Researcher: The target is a bacterial DDE-type integrase/transposase/recombinase, with this sequence: AMGEISEHLLKRRFKARKPNEKWLTDVTEPKGKDGKLYLSPILDLFNREIVAYAMSRRADSEMVKEMLEKAAPRLTAKGTMLHSDQGVLYRTAGYRELLAEHSMVQS

The starting design is a 71-residue minibinder: DMTKKELLSRIVTAIYRNVKKNGPKMSEISLKDLINFLESVRDNYGPYSEKLRIALKMAKELYEEKKKASQ

Folding the sequences together gives this model.
């Protein structure tokens, strides 16, 4: 499964030296019985803690916006890196603008 | 997949903390979504922690309280 590839990326590219230096985000869809439910967490790569999360019945830009707004109080300095895969949600101009508004670096 | 299991465990912990701190302020819809998520984790990945059990119980109790208050 993707676990080995994800572990490789974490070990090699995304080692963090301090809290809130490097964050990871990805959308997941746990199996649900009442229809689709999406989860969009942010994980701090320094301590593997969840910084924030959003849940939605739609995997869209509003879910990601809510996630980032909930994470904003944890931003202590400019340059926090937020890594994602190449998913459609992360390749939009709106997403790039939202990260820039928070002085974050997209990875 | 040990990495996915670890991620879900950390998310459950975050949910547990949030419900303890902010549960009374959470909307009926938000609580229902949390319950659905926690049940999905329990049913598909097993009951992994006491925090999952407690968070689910708290969310269900708060959800029922919100439903009664809205009647």
């Amino acid at each position: 499964a993707m676990g080995e590839i994800s572990e490789h990326l974490l070990k090699r590219r995304f080692k963090a030296r301090k809290p809130n230096e490097k964050w990871l985000t990805d959308v997941t869809e746990p199996k649900g019985k009442d229809g689709k439910l999406y989860l969009s967490p942010i994980l701090d790569l320094f301590n593997r803690e969840i910084v924030a999360y959003a849940m939605s019945r739609r995997a869209d830009s509003e879910m990601v916006k809510e996630m980032l707004e909930k994470a904003a109080p944890r931003l202590t300095a400019k340059g926090t890196m937020l890594h994602s895969d190449q998913g459609v949600l992360y390749r939009t101009a709106g997403y790039r603008e939202l990260l820039a508004e928070h002085s974050m670096v997209q990875s | 997949d040990m990495t996915k299991k670890e991620l879900l465990s950390r998310i459950v912990t975050a949910i547990y903390r949030n419900v303890k701190k902010n549960g009374p302020k959470m909307s009926e819809i938000s609580l229902k979504d949390l319950i659905n998520f926690l049940e999905s984790v329990r049913d598909n990945y097993g009951p992994y922690s006491e925090k999952l059990r407690i968070a689910l119980k708290m969310a269900k109790e708060l959800y029922e309280e919100k439903k009664k208050a809205s009647q």

How does it sit on the target?

Modeller: Every structure and outcome here is a computed prediction, untested by experiment. On the binder's first helix, Arg10 hydrogen-bonds to the backbone of target Arg48, Ile11 rests against target Leu39, Pro41 and Ile50, and Ala14 also meets Ile50. Binder Ile15 touches target Tyr53, and binder Asn18 hydrogen-bonds to it.

On the second helix, Leu34 lies against target Tyr53 and Met55, and Phe37 covers target Pro30, Leu39 and Met55. Around them, binder Asp33, Asn36 and Glu39 make polar links with target Arg57, Asp34 and Lys33, respectively.

Researcher: Does changing the binder's threonine 3 to glutamine and asparagine 18 to leucine strengthen or weaken the complex?

Modeller: It weakens the predicted complex, so the starting design stays. Binder Thr3 has no lasting target contact, while Asn18 makes a hydrogen bond to target Tyr53 that a leucine side chain cannot. That loss may matter, but the variant cannot be placed reliably, and neither substitution is isolated.

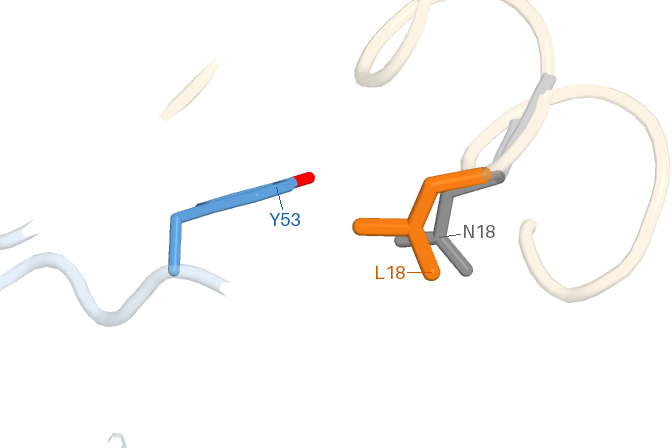
Asparagine 18 to leucine, laid onto the earlier design's pose, with the old side chain gray, the new one orange and target Tyr53 blue. Dashes in these pictures mark polar contacts in a single prediction; only those that persist from model to model count as bonds in the text.

Researcher: How would you categorise asparagine 18 to serine: affinity-enhancing, affinity-reducing or affinity-neutral?

Modeller: Affinity-neutral in the prediction, and it is not kept. Serine still touches target Tyr53, though without the hydrogen bond. That bond appears dispensable, so its loss alone is unlikely to explain the previous result.

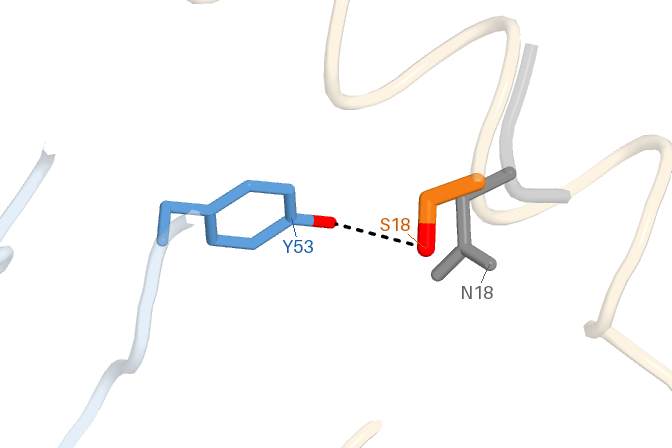
Asparagine 18 to serine, beside target Tyr53.

Researcher: Do isoleucine 15 to tyrosine, leucine 34 to glutamate and phenylalanine 37 to isoleucine make the binder less effective?

Modeller: Yes, it is predicted to be less effective, and all three are dropped. The original side chains together cover target Pro30, Leu39, Tyr53 and Met55. Adding bulk, introducing a charge and removing a ring could each disturb that fit, but there is no dependable structure to tell which does.

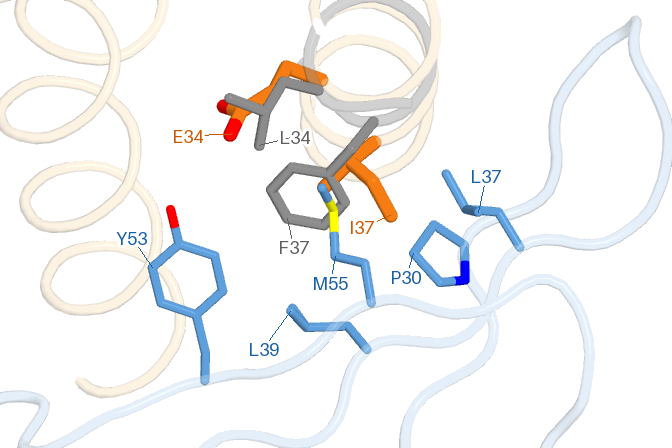
Phenylalanine 37 to isoleucine and leucine 34 to glutamate, near target Pro30, Tyr53 and Met55.

Researcher: Could glutamate 6 to tyrosine give a tighter hold?

Modeller: Yes, a tighter predicted hold, making this the best design so far. Binder Glu6 has no steady partner, whereas tyrosine lies against target Arg48. Aromatic rings pair well with arginine, which may explain the gain, although neighbouring contacts also adjust, with binder Leu7 now reaching target Pro41.

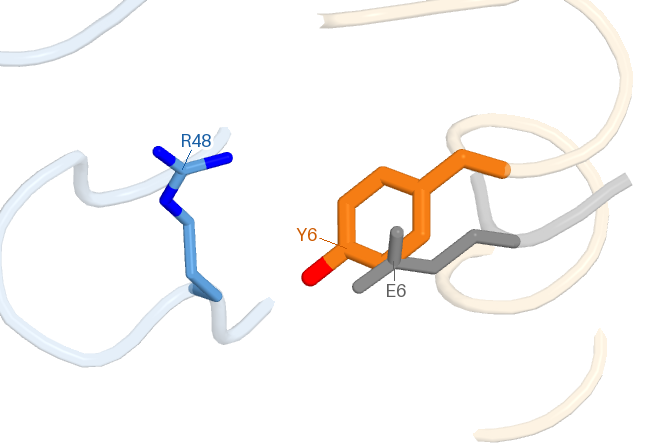
Glutamate 6 to tyrosine, beside target Arg48.

Researcher: Does it bind better with isoleucine 11 to valine and isoleucine 15 to valine?

Modeller: Yes, modelled binding is better, and both are carried forward. Binder Val11 keeps target Leu39 and Pro41 and regains Ile50, a contact lost in the previous design. Binder Val15 stays on target Tyr53. Valine is branched and hydrophobic like isoleucine but one carbon smaller, so the pair may let the helix settle more comfortably.

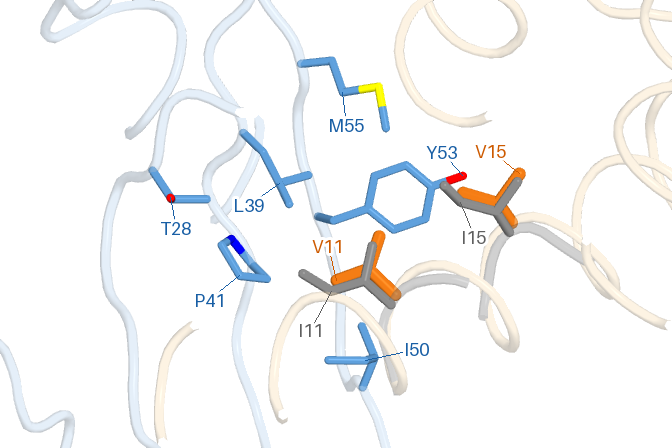
Isoleucines 11 and 15 to valine, among target Leu39, Pro41, Ile50 and Tyr53.

Researcher: Any binding benefit from alanine 14 to isoleucine?

Modeller: None. It is a large predicted liability, so alanine stays. Its lone methyl group sits against target Ile50 and Tyr53, and with isoleucine there the binder has no convincing placement. The likely reason is that the helix lies too close to the target to admit a bulky, branched side chain.

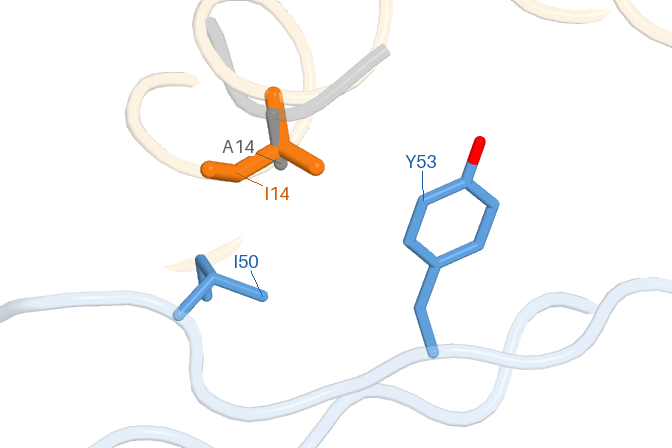
Alanine 14 to isoleucine, beside target Ile50 and Tyr53.

Researcher: Do leucine 34 to aspartate and asparagine 36 to aspartate strengthen or weaken the complex?

Modeller: They greatly strengthen the computed complex, and this becomes the best design so far. Binder position 34 trades contact with target Met55 for a hydrogen bond to Tyr53, whose hydroxyl is a natural partner for a carboxylate. Binder position 36 leaves target Leu37 and forms a salt bridge with Arg57, though it also approaches the like charge of the target's own Asp34. Elsewhere, binder Lys4 gains a hydrogen bond to the backbone of target Glu29. The new polar links plausibly outweigh the repulsion, but the credit belongs to the pair.

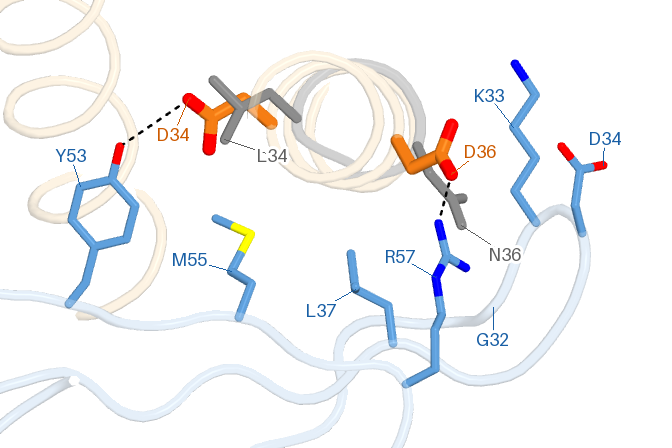
Asparagine 36 and leucine 34 to aspartate, near target Asp34, Tyr53, Met55 and Arg57.

Researcher: Taken together, are lysine 4 to glutamate, leucine 7 to phenylalanine and aspartate 36 to asparagine affinity-enhancing, reducing or neutral?

Modeller: They are predicted to reduce affinity and are set aside. Binder Glu4 loses the bond to target Glu29. Phe7 touches only target Pro41, where leucine also reaches Met2, and Asn36 gives up the bridge to target Arg57 for contact with Lys33. Binder Glu39 also loses its bridge to that lysine. The lost polar links may add up to the decline.

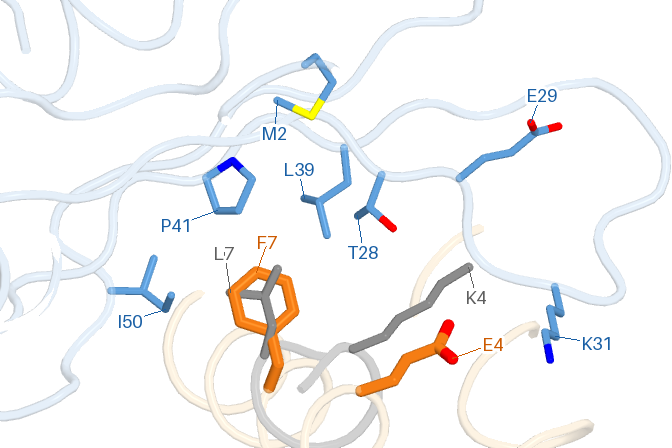
Leucine 7 to phenylalanine and lysine 4 to glutamate, near target Met2, Glu29 and Pro41.

Researcher: Does phenylalanine 37 to leucine render the binder less effective?

Modeller: Yes, far less effective in the prediction, so phenylalanine stays. Leucine touches the same target residues, Pro30 and Met55, so the local contacts do not explain so large a drop. The broad ring may fill the space better and steady the whole binder, since contacts on the first helix rearrange without it.

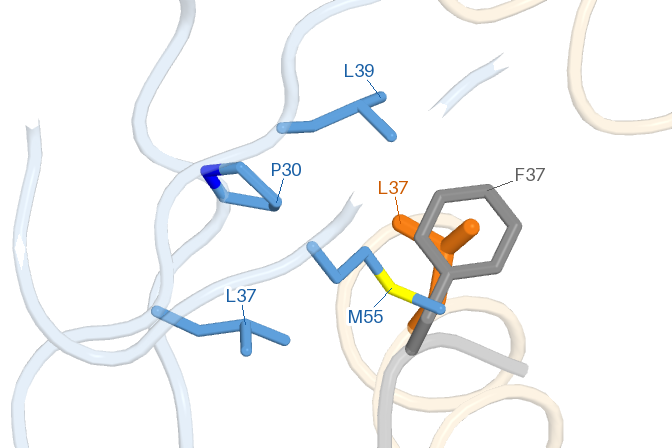
Phenylalanine 37 to leucine, among target Pro30, Leu37, Leu39 and Met55.

Researcher: Could tyrosine 6 to glutamate, leucine 7 to phenylalanine and aspartate 36 to asparagine tighten the hold?

Modeller: Yes, the modelled hold is tighter, and this is now the best design so far. The binder shifts, and its Phe7 nestles among target Ile5, Leu9, Leu10, Leu39 and Pro41, a broader hydrophobic patch than leucine reaches. Binder Asn36 exchanges the bridge to target Arg57 for hydrogen bonds to the backbone of target Lys33 and Asp34, removing the like-charge pairing. Glu6 gives up target Arg48, while binder Asp1 picks up target Lys11 and Arg12. The same substitutions at 7 and 36 fare worse alongside Glu4 and Tyr6, so their value seems tied to the shifted pose.

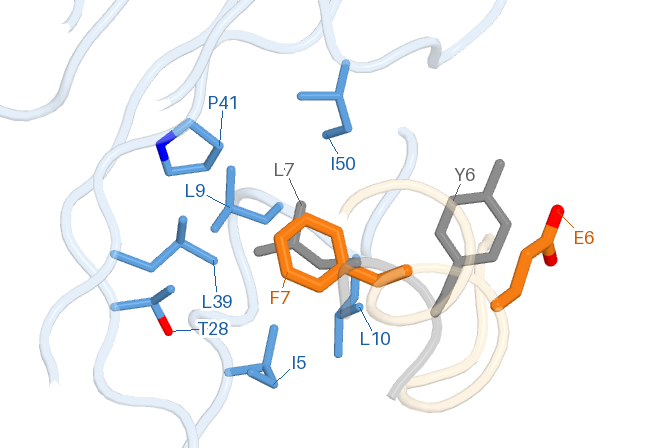
Leucine 7 to phenylalanine and tyrosine 6 to glutamate, near target Ile5, Leu9, Leu10, Leu39 and Pro41.

Researcher: Is binding better with aspartate 34 to leucine, asparagine 36 to aspartate and aspartate 43 to lysine?

Modeller: No, predicted binding is far worse, and none is kept. No trustworthy pose emerges, so the reasons are inferred from the old contacts. Binder Leu34 cannot keep the hydrogen bond to target Tyr53, Asp36 brings negative charge toward target Asp34, and Lys43 replaces a salt bridge to target Lys33 with possible repulsion.

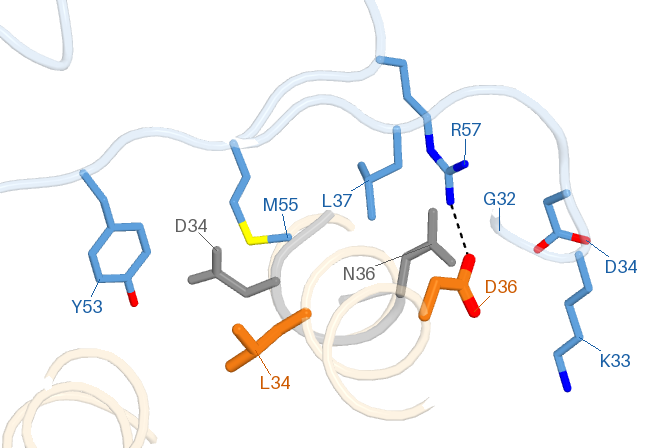
Asparagine 36 to aspartate and aspartate 34 to leucine, near target Lys33, Asp34, Tyr53 and Arg57.

Researcher: Any benefit from lysine 4 to glutamate alone?

Modeller: No predicted benefit and no harm, so lysine stays. Both side chains touch target Ile5. Glutamate adds a hydrogen bond to the backbone of target Met2, while binder Asp1 loses its bridge to target Lys11. In this pose, position 4 seems to accept either charge.

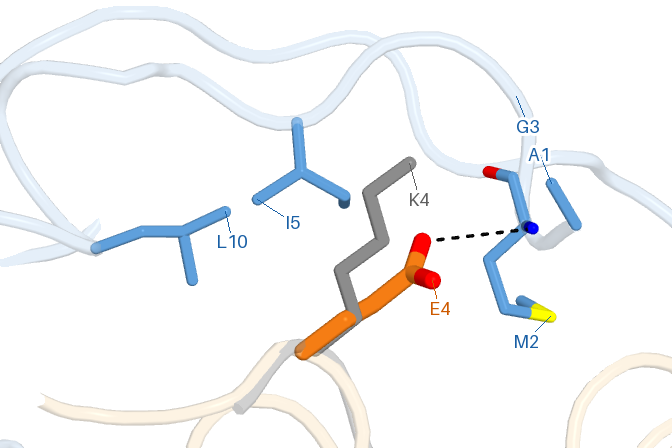
Lysine 4 to glutamate, near target Met2 and Ile5.

Researcher: Do aspartate 33 to isoleucine and asparagine 44 to glutamine strengthen or weaken the complex?

Modeller: They do neither in the prediction and are not adopted. Binder position 33 moves from target Leu37 to Met55 and Ser56, and Gln44 rests on target Lys31, which asparagine only grazes. Binder Phe7 loses target Pro41, so gains and losses may cancel.

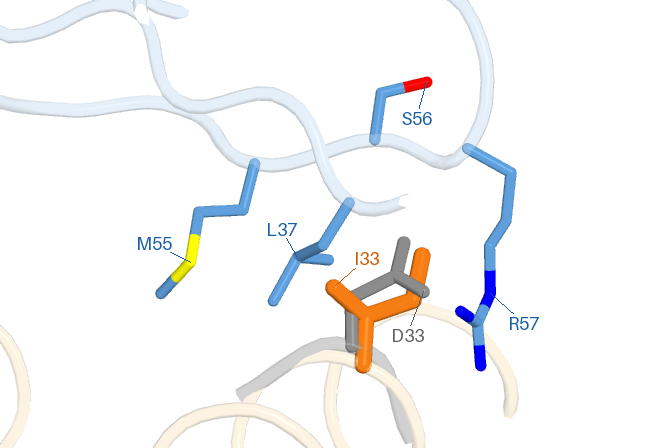
Aspartate 33 to isoleucine, near target Leu37, Met55 and Ser56.

Researcher: Which category fits lysine 32 to arginine: affinity-enhancing, reducing or neutral?

Modeller: Neutral, as computed, and lysine remains. It has no regular partner, whereas arginine reaches target Arg57. Arginines can stack, but their shared positive charge may offset what the contact offers.

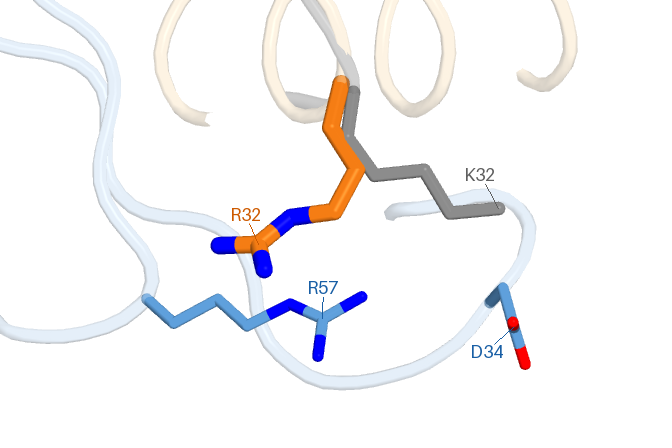
Lysine 32 to arginine, near target Asp34 and Arg57.

Researcher: Do aspartate 33 to isoleucine and asparagine 36 to arginine leave the binder less effective?

Modeller: Yes, it is expected to be less effective, so both are dropped. Binder Ile33 again leaves target Leu37 for Met55. Arg36 forms a salt bridge with target Asp34, but loses asparagine's backbone hydrogen bonds and sits near the positive target Arg57. Since Ile33 is tolerated in another combination, arginine is the likelier cause.

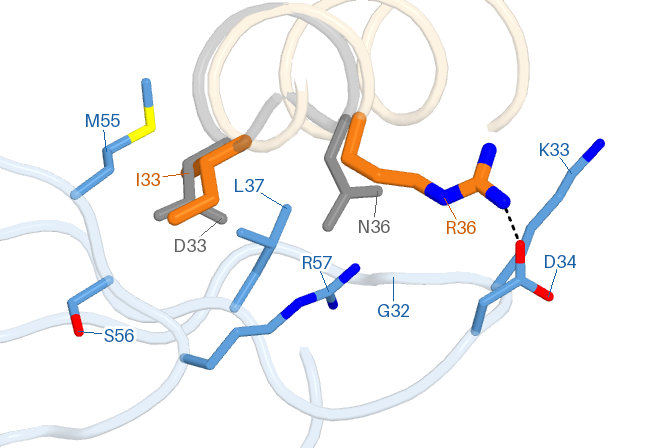
Asparagine 36 to arginine and aspartate 33 to isoleucine, near target Asp34, Met55 and Arg57.

Researcher: Could phenylalanine 7 to lysine give a tighter hold?

Modeller: No, a looser predicted hold, and phenylalanine is retained. Lysine leaves the hydrophobic patch for a salt bridge with target Asp26 and a hydrogen bond to Thr28. The pose shifts, and binder Asp1 and Met2 lose their bonds to the target backbone. The new polar links apparently cannot repay those losses.

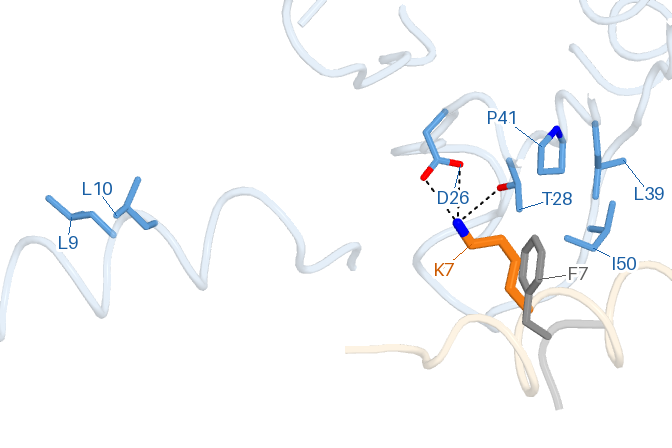
Phenylalanine 7 to lysine, among target Leu9, Leu10, Asp26 and Thr28.

Researcher: Does it bind better with lysine 4 to arginine, lysine 32 to glutamate and tyrosine 45 to arginine?

Modeller: No, modelled binding is about the same, and the best design so far stands. Binder Arg4 touches target Ile5 as lysine does, and positions 32 and 45 have no persistent target contact before or after, which probably explains the indifference.

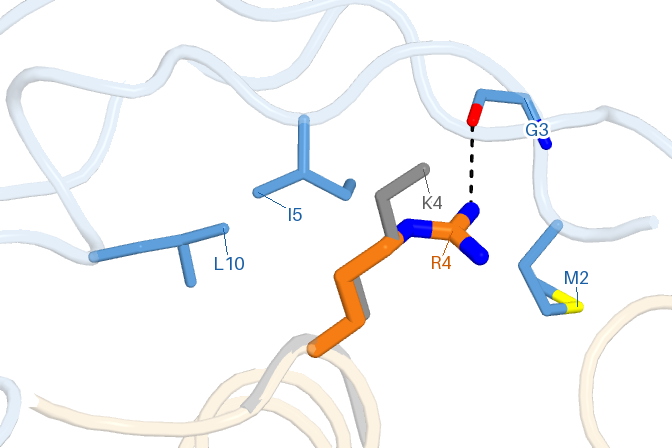
Lysine 4 to arginine, near target Met2, Ile5 and Leu10.

Researcher: Any binding benefit from serine 49 to asparagine?

Modeller: Neither benefit nor harm is predicted, so serine stays. Neither residue engages the target from this binder loop, and the contacts that change elsewhere have no evident net effect.

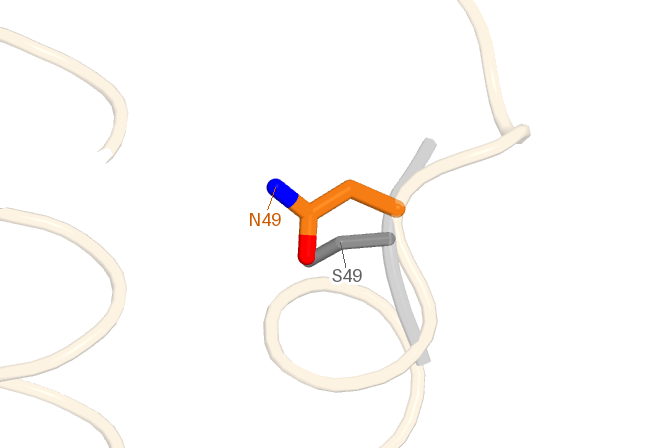
Serine 49 to asparagine, with no target residue close enough to draw.

Researcher: Do aspartate 33 to asparagine, asparagine 36 to aspartate and asparagine 44 to aspartate strengthen or weaken the complex?

Modeller: Neither, by the prediction, and they are not carried forward. Binder Asn33 keeps target Leu37 and adds hydrogen bonds to Arg57 and the Met55 backbone. Binder Asp36 keeps the backbone-to-backbone bond with target Lys33 and bridges to Arg57, but loses the other bonds to that loop and sits near the negative target Asp34. Binder position 44 moves from grazing target Lys31 to touching Met2. It looks like an even trade.

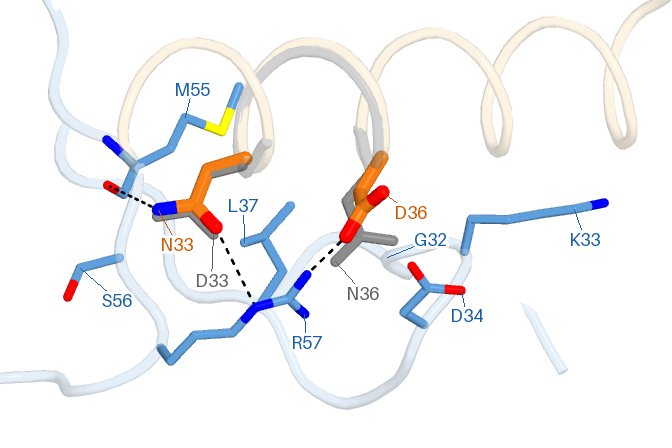
Asparagine 36 to aspartate and aspartate 33 to asparagine, near target Lys33, Asp34, Met55 and Arg57.

Researcher: Which design is best overall?

Modeller: The one that differs from the start by Phe7, Val11, Val15 and Asp34, with Glu6 and Asn36 restored. It is predicted to bind far better than the starting design, with a confidently modelled interface. Its sequence is: DMTKKEFLSRVVTAVYRNVKKNGPKMSEISLKDDINFLESVRDNYGPYSEKLRIALKMAKELYEEKKKASQ

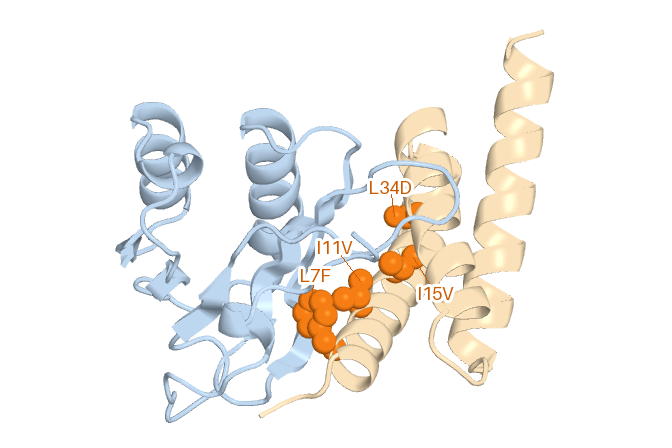
The whole final complex, with the target pale blue, the binder pale orange and the side chains that differ from the start as orange spheres.

Researcher: What does this target want from a binder?

Modeller: The predictions favor two aromatic anchors: binder Phe7 in the hydrophobic patch around target Leu9, Leu10 and Leu39, and binder Phe37 against target Pro30 and Met55. Where the first helix crosses target Ile50 and Tyr53, they favor small nonpolar side chains, with alanine at 14 and the valine pair at 11 and 15.

On the polar side, the favored design has aspartate at binder position 34, hydrogen-bonding to target Tyr53, and asparagine at 36, bonding to the backbone of the target's Lys33 loop, while binder Asp43 pairs with that lysine. The evidence for these comes from combined substitutions, and aspartate at 36 can also serve. Binder positions 4, 32, 33, 44, 45 and 49 appear tolerant in this pose.

The predictions argue against bulk at 14, leucine at 37 and lysine at 7, and less directly against arginine at 36 or a return to leucine at 34. They do not favor a new salt bridge that costs an aromatic anchor or the hold on the target's loop backbone.